Q: The target is a putative ArsR-family transcriptional regulator from Alphaproteobacteria: MNIEDLQANARRASALLKAMCNERRLLILCHLSQGERSVGELEDLVGLSQSALSQHLARLRNDNLVRTRRSAQNIYYSLNGHEAQTIMTTLHGLYCIPAEEAADGRDGDSAKESGNDRSDLCAAAAG

The starting nanobody, numbered sequentially along its chain, is: QVQLVESGGGSVQAGGSLRLSCAASGNTFYLAMMGWFRQGPGKEREGVASIFIPNGRAYYTDSVKGRFTISQDNAKNTIYLQMNSLKPEDTAMYFCAGAEQWPYYWSDPSKWQYWGRGTQVTVSS

Folding the sequences together gives this model.
């Protein structure tokens, strides 16, 4: 691998990380890691206005982290390729515990209220 | 495509030990989780233990905690299940499983993408 290839790979990786380096975009990617979502679903899940969400989705599209599918008047988003999925899976495994472990030894009804799920990567993974 | 091959099954008396191995081959770069499931006669397949490959964090079903240990050798793309203090109720076909995504319910077989053919463990009283 020559120096030009190393530099191109570093630029590609940097662009990926910069596009992910935002709490709202990270939450969007977390929800998409669990499956395809419409724009309306994403608005509800991440708590963003339509205009703010559109800007984040445009950034993710422009960096090829997501792809779209049109169905009637709805646009659906999903993760594009393996890079975003691999990073999100790693973050989930580092920061989250499986639901079976979270419920083990706890009150059943209050287990869903144990954390702040609006900013929590693990709440997105439950989706 | 990922292939999973189990080995190390066999017969042992109650109180004995066995060590299972599962070697992963093929396009293994994206495997994030590996684990063990078992299915006894007339029973549903149940999760036994799982391991998050990047950092080795392990999870266990309650009935095996303190007796079984899952571990990994990343250089060989292999996981192990050390089974100590075996009981007749541990008798089952043991399956290796792999997943490329974080399975929020790790004990749910439907969340796992790759499966081995299984290795029989028989524990006699």
């Amino acid at each position: 691998m020559n120096i030009e290839d190393l530099q191109a790979n570093a630029r590609r990786a940097s662009a990926l990380l910069k596009a992910m380096c935002n709490e709202r975009r990270l939450l969007i990617l977390c929800h998409l890691s669990q499956g395809e979502r419409s724009v309306g679903e994403l608005e509800d899940l991440v708590g963003l206005s339509q205009s703010a969400l559109s800007q984040h989705l445009a950034r993710l599209r422009n960096d090829n982290l997501v792809r779209t599918r049109r169905s009637a008047q709805n646009i659906y988003y999903s993760l594009n390729g393996h890079e975003a999925q691999t990073i999100m899976t790693t973050l989930h495994g580092l920061y989250c515990i499986p639901a079976e472990e979270a419920a083990d030894g706890r009150d059943g009804d209050s287990a869903k209220e144990s954390g702040n799920d609006r900013s929590d990567l693990c709440a997105a993974a439950a989706g | 495509q990922v292939q999973l091959v189990e080995s190390g099954g066999g017969s042992v008396q109650a109180g004995g030990s066995l060590r299972l191995s599962c070697a992963a081959s093929g396009n293994t770069f994206y495997l994030a989780m590996m684990g063990w499931f078992r299915q006894g006669p007339g029973k549903e397949r149940e999760g036994v233990a799982s391991i998050f490959i990047p950092n080795g964090r392990a999870y266990y079903t309650d009935s095996v905690k303190g007796r079984f240990t899952i571990s990994q050798d990343n250089a060989k793309n292999t996981i192990y299940l050390q089974m100590n203090s075996l009981k007749p109720e541990d008798t089952a076909m043991y399956f290796c499983a792999g997943a490329e995504q974080w399975p929020y319910y790790w004990s749910d077989p439907s969340k796992w993408q790759y499966w081995g053919r299984g290795t029989q463990v028989t524990v006699s009283s």

None of these binders has been made or tested, so all structures and binding effects are predictions.

Say what M33F+W102Y, in CDR1 and CDR3, does to the interaction. The starting design has no reliable pose, so the old contacts are unknown.

A: It is predicted to tighten it, making this the best design so far. F33 rests on the target's T89, and Y102 on target residues T89, H92, G93, C96, P98 and A125. The rings may suit this surface of mostly small side chains, though neither replacement can be credited alone.

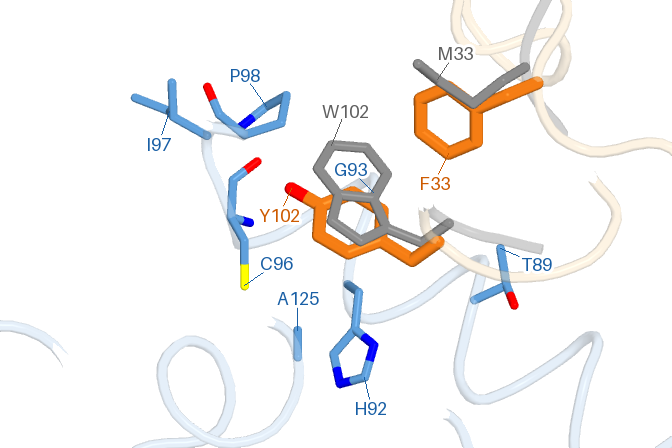
M33F+W102Y near the target's T89, H92 and G93, with old side chains gray, new ones orange and target residues blue. Throughout, dashed lines are the polar contacts of just the one model drawn; only those that persist from model to model count as bonds in the text.

Q: Is Y30R+S107T likely to hurt? Y30 in CDR1 lies against the target's H82 and T86, while S107 in CDR3 contacts the target's E100 and forms a backbone hydrogen bond with it.

A: Yes, predicted binding weakens, and no dependable pose emerges. Losing the ring may cost packing, or threonine's extra methyl may crowd the backbone pairing.

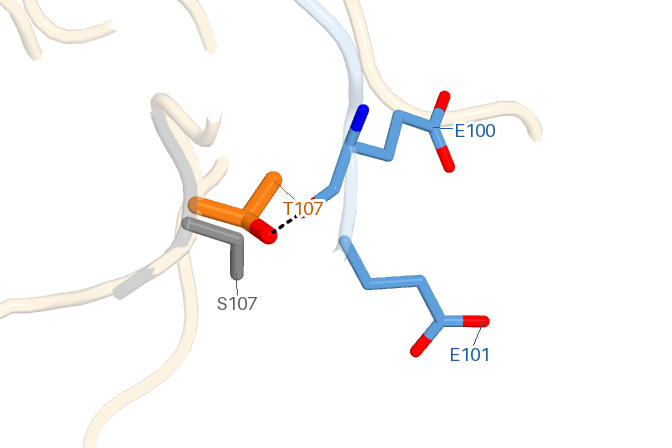
S107T beside the target's E100 and E101.

Q: Before I order F52L+Y102R, does it hurt binding? F52 in CDR2 covers the target's G93 and L94, and Y102 sits on the patch around its H92.

A: Yes, predicted binding suffers badly, and the pose is uncertain. Glycine leaves the helix surface exposed, and flat rings probably cover it better than leucine or a charged arginine.

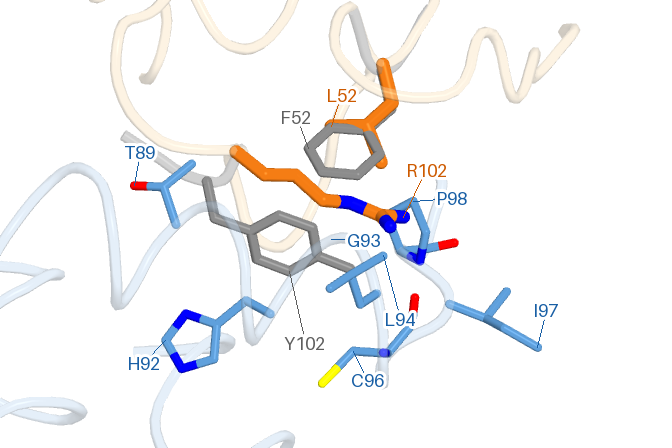
F52L+Y102R overlaid on the earlier pose, near the target's H92, G93 and L94.

Q: What does F33T+S107Y do? F33 touches the target's T89, and S107 pairs with its E100.

A: It greatly loosens the modelled interaction, leaving no clear pose. Threonine may be too small to replace the ring, and tyrosine too bulky for the serine's place.

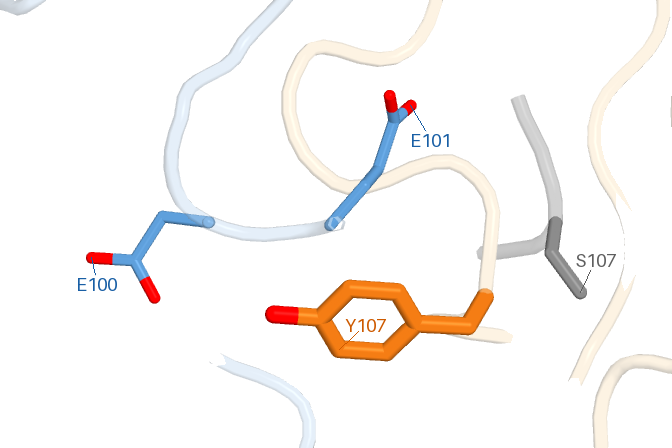
S107Y beside the target's E100 and E101.

Q: Would Y102N+Y105H be likely to hurt? Y102 spans the target's T89 to P98, and Y105, also in CDR3, meets its A99, E101, A102 and A126.

A: Yes, severely, by prediction, and the binder has no settled placement. Both side chains shrink and become more polar, which probably suits the proline and alanines poorly.

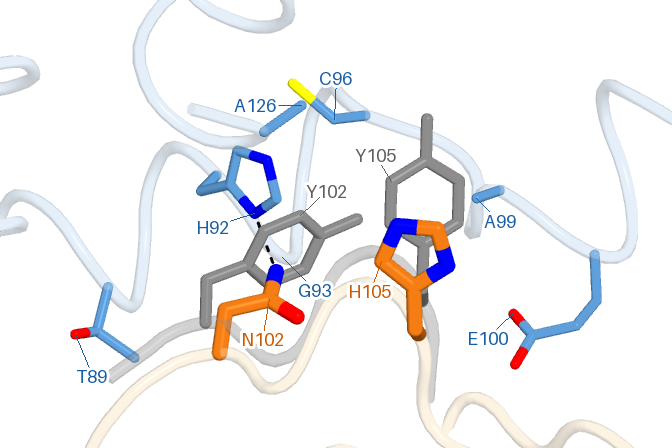
Y102N+Y105H near the target's H92, C96, A99 and A126.

Q: Before F52V+R57H goes on the order sheet, does binding suffer? In CDR2, F52 lies over the target's G93 and L94, and R57 hydrogen-bonds to the backbone of that glycine.

A: Yes, a steep drop is predicted, with no trustworthy pose. Valine offers less surface, and histidine may be too short to make arginine's bond.

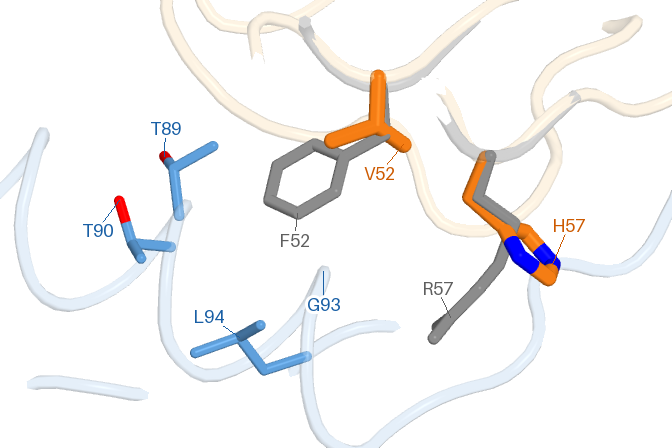
F52V+R57H overlaid on the earlier pose, near the target's G93 and L94.

Q: Say what Y30L+Y102I does. Y30 contacts the target's H82 and T86, and Y102 the patch around its H92.

A: The computed interaction is much looser and the pose unresolved. Both newcomers are hydrophobic, so greasiness alone seems insufficient at one or both sites.

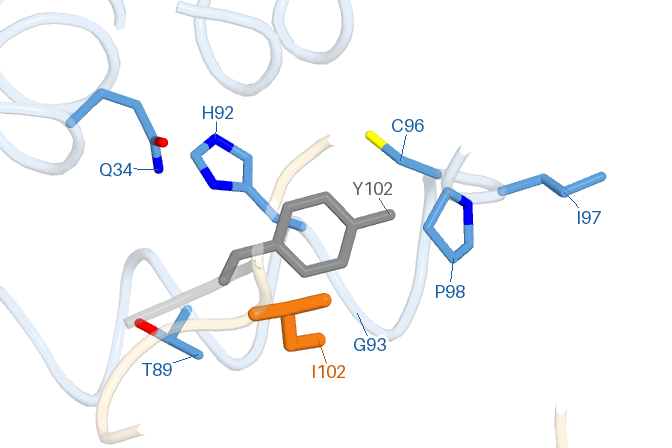
Y102I overlaid on the earlier pose, near the target's T89, H92 and C96.

Q: Could you tell me whether Y59F+Y104R hurts? Y59 in CDR2 rests on the target's P98. Y104 in CDR3 touches the target's P98, A99, A125 and A126, with a backbone hydrogen bond to A99.

A: It likely hurts a great deal, and no firm pose remains. Y59F removes only a hydroxyl, so I suspect the charged arginine among proline and alanines, but the effects aren't separated.

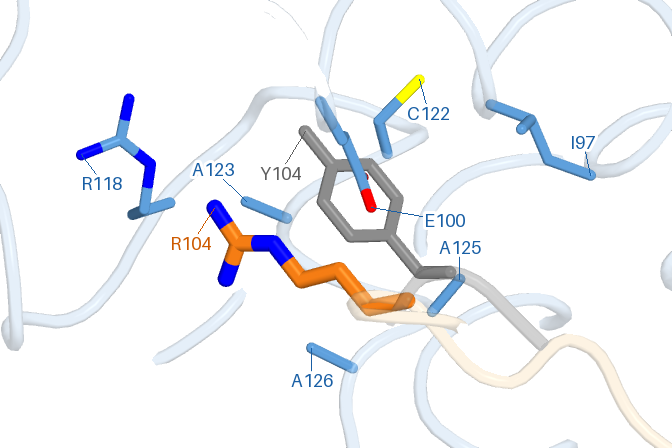
Y104R near the target's I97, A125 and A126.

Q: Before I order F52I+Y105W, does it cost binding? F52 sits on the target's G93 and L94, and Y105 on its A99, E101, A102 and A126.

A: Yes, heavily in the prediction, which finds no convincing pose. Every mutant lacking the F52 ring has fared poorly, though each carries another replacement. Tryptophan may also be too large here.

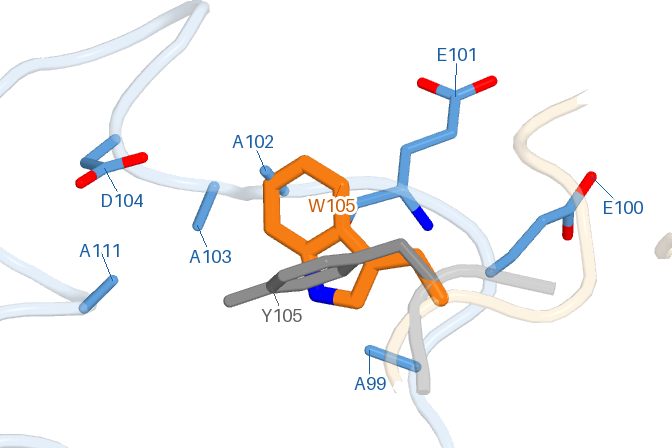
Y105W overlaid on the earlier pose, near the target's A99, E101 and A102.

Q: What does Q101L+Y102M do? In CDR3, Q101 leans on the target's Q85, and Y102 covers the area around its H92.

A: It is expected to loosen the interaction sharply, and the pose is unclear. Flexible methionine may be a poor substitute for tyrosine's rigid face, although leucine could share the blame.

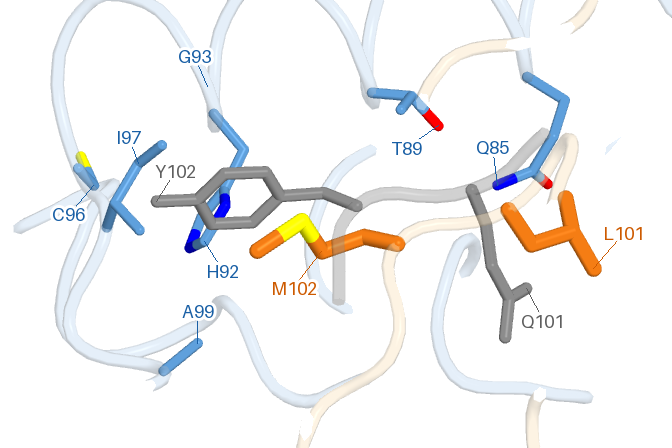
Q101L+Y102M near the target's Q85, T89 and H92.

Q: Is A32L+Q101M likely to hurt? A32 in CDR1 only grazes the target's T89, and Q101 contacts its Q85.

A: No, it should help predicted binding, and it becomes the best design so far. L32 nestles against the target's T89 and T90, while M101 brushes its S33, Q34, Q85 and T89. Leucine plausibly fills space beside the threonine methyls that alanine leaves empty, though methionine may contribute.

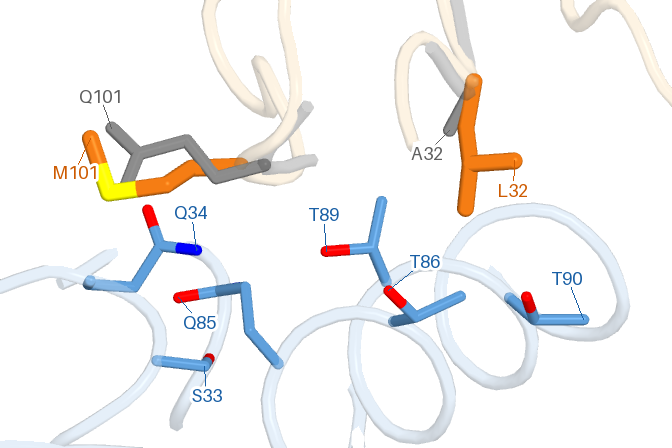
A32L+Q101M near the target's Q34, Q85, T89 and T90.

Q: Before I list L32S+P103Y for ordering, does it hurt? L32 presses on the target's T89 and T90, and P103 in CDR3 just reaches its P98.

A: Yes, predicted binding falls steeply, without a reliable pose. Serine presumably gives up leucine's packing, and losing proline may unsettle the loop.

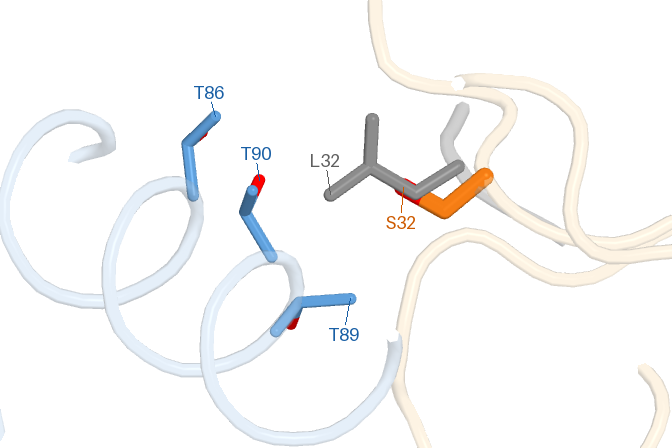
L32S beside the target's T86, T89 and T90.

Q: Say what Y104F+Y105F does. Y104 keeps its earlier contacts and now also hydrogen-bonds to the target's D117. Y105 lies on the target's A99, E101, A102 and A126.

A: It loosens the modelled interaction greatly and leaves the pose in doubt. Only two hydroxyls are removed, so at least one seems to matter, perhaps through the bond to D117.

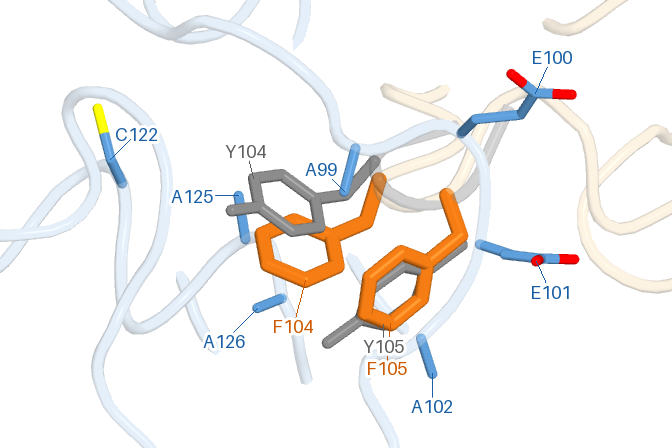
Y104F+Y105F overlaid on the earlier pose, near the target's A99, E101 and A126.

Q: Is Y30R+L32Y likely to be harmful? Y30 meets the target's H82 and T86, and L32 its T89 and T90.

A: Yes, very much so in the prediction, with no assured pose. Tyrosine may overfill leucine's space, and Y30R also appears in an earlier weakened mutant.

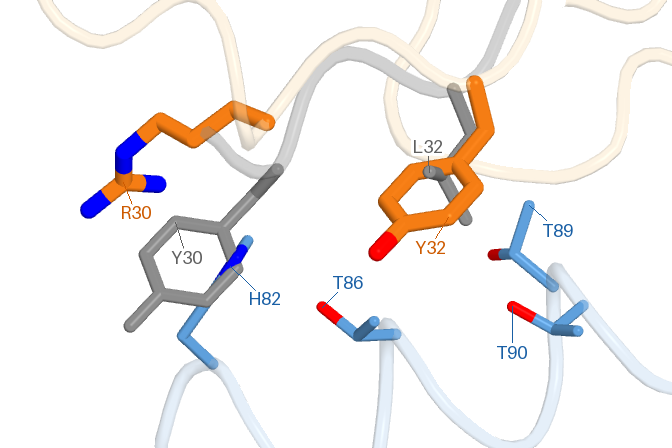
Y30R+L32Y near the target's H82, T86, T89 and T90.

Q: Before I order F29R+P54L, does it hurt binding? Neither F29 in CDR1 nor P54 in CDR2 contacts the target consistently.

A: No, it is predicted to help, and it becomes the best design so far. R29 still has no lasting contact, and L54 only skims the target's T90, so the contacts hardly explain the gain.

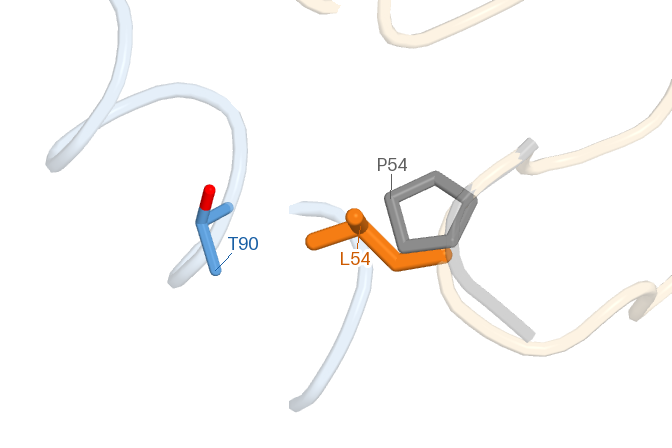
P54L beside the target's T90.

Q: Which design is best overall?

A: That last mutant, which carries F29R+A32L+M33F+P54L+Q101M+W102Y. It is predicted to bind far better than the start, with moderate confidence in its interface.

Its sequence is: QVQLVESGGGSVQAGGSLRLSCAASGNTRYLLFMGWFRQGPGKEREGVASIFILNGRAYYTDSVKGRFTISQDNAKNTIYLQMNSLKPEDTAMYFCAGAEMYPYYWSDPSKWQYWGRGTQVTVSS

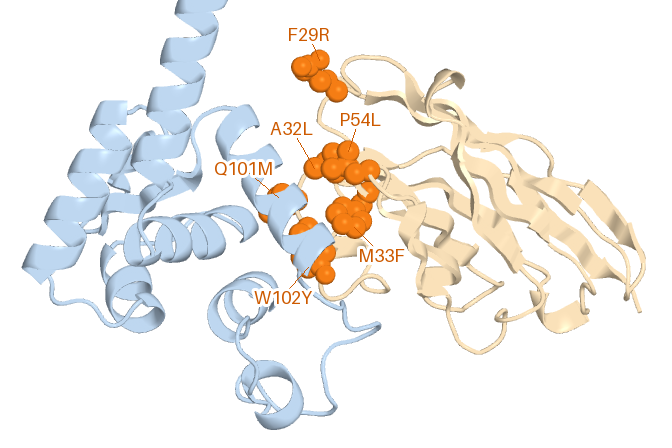
The final complex, with the target pale blue, the binder pale orange and side chains that differ from the start as orange spheres.

Q: What does this target want from a binder?

A: Along the target's helix from H82 to L94, the predictions favor rings at binder positions Y30, F33, F52 and Y102, plus a medium-sized hydrophobic side chain, L32, against the threonines. M101 and the backbone of Y102 also engage the target's Q34.

At the target's loop from P98 to A102, they favor aromatic packing by the binder's Y59, Y104, Y105 and W106, with a small S107. The last residue, along with Y104 and W106, makes backbone hydrogen bonds to that loop, and framework T61 bonds to the target's E100.

The predictions argue against trading the interface rings for aliphatic, charged or small polar side chains, stripping both hydroxyls from Y104 and Y105, enlarging S107, or making L32 much smaller or larger. Since replacements come in pairs, each single-position preference remains an inference.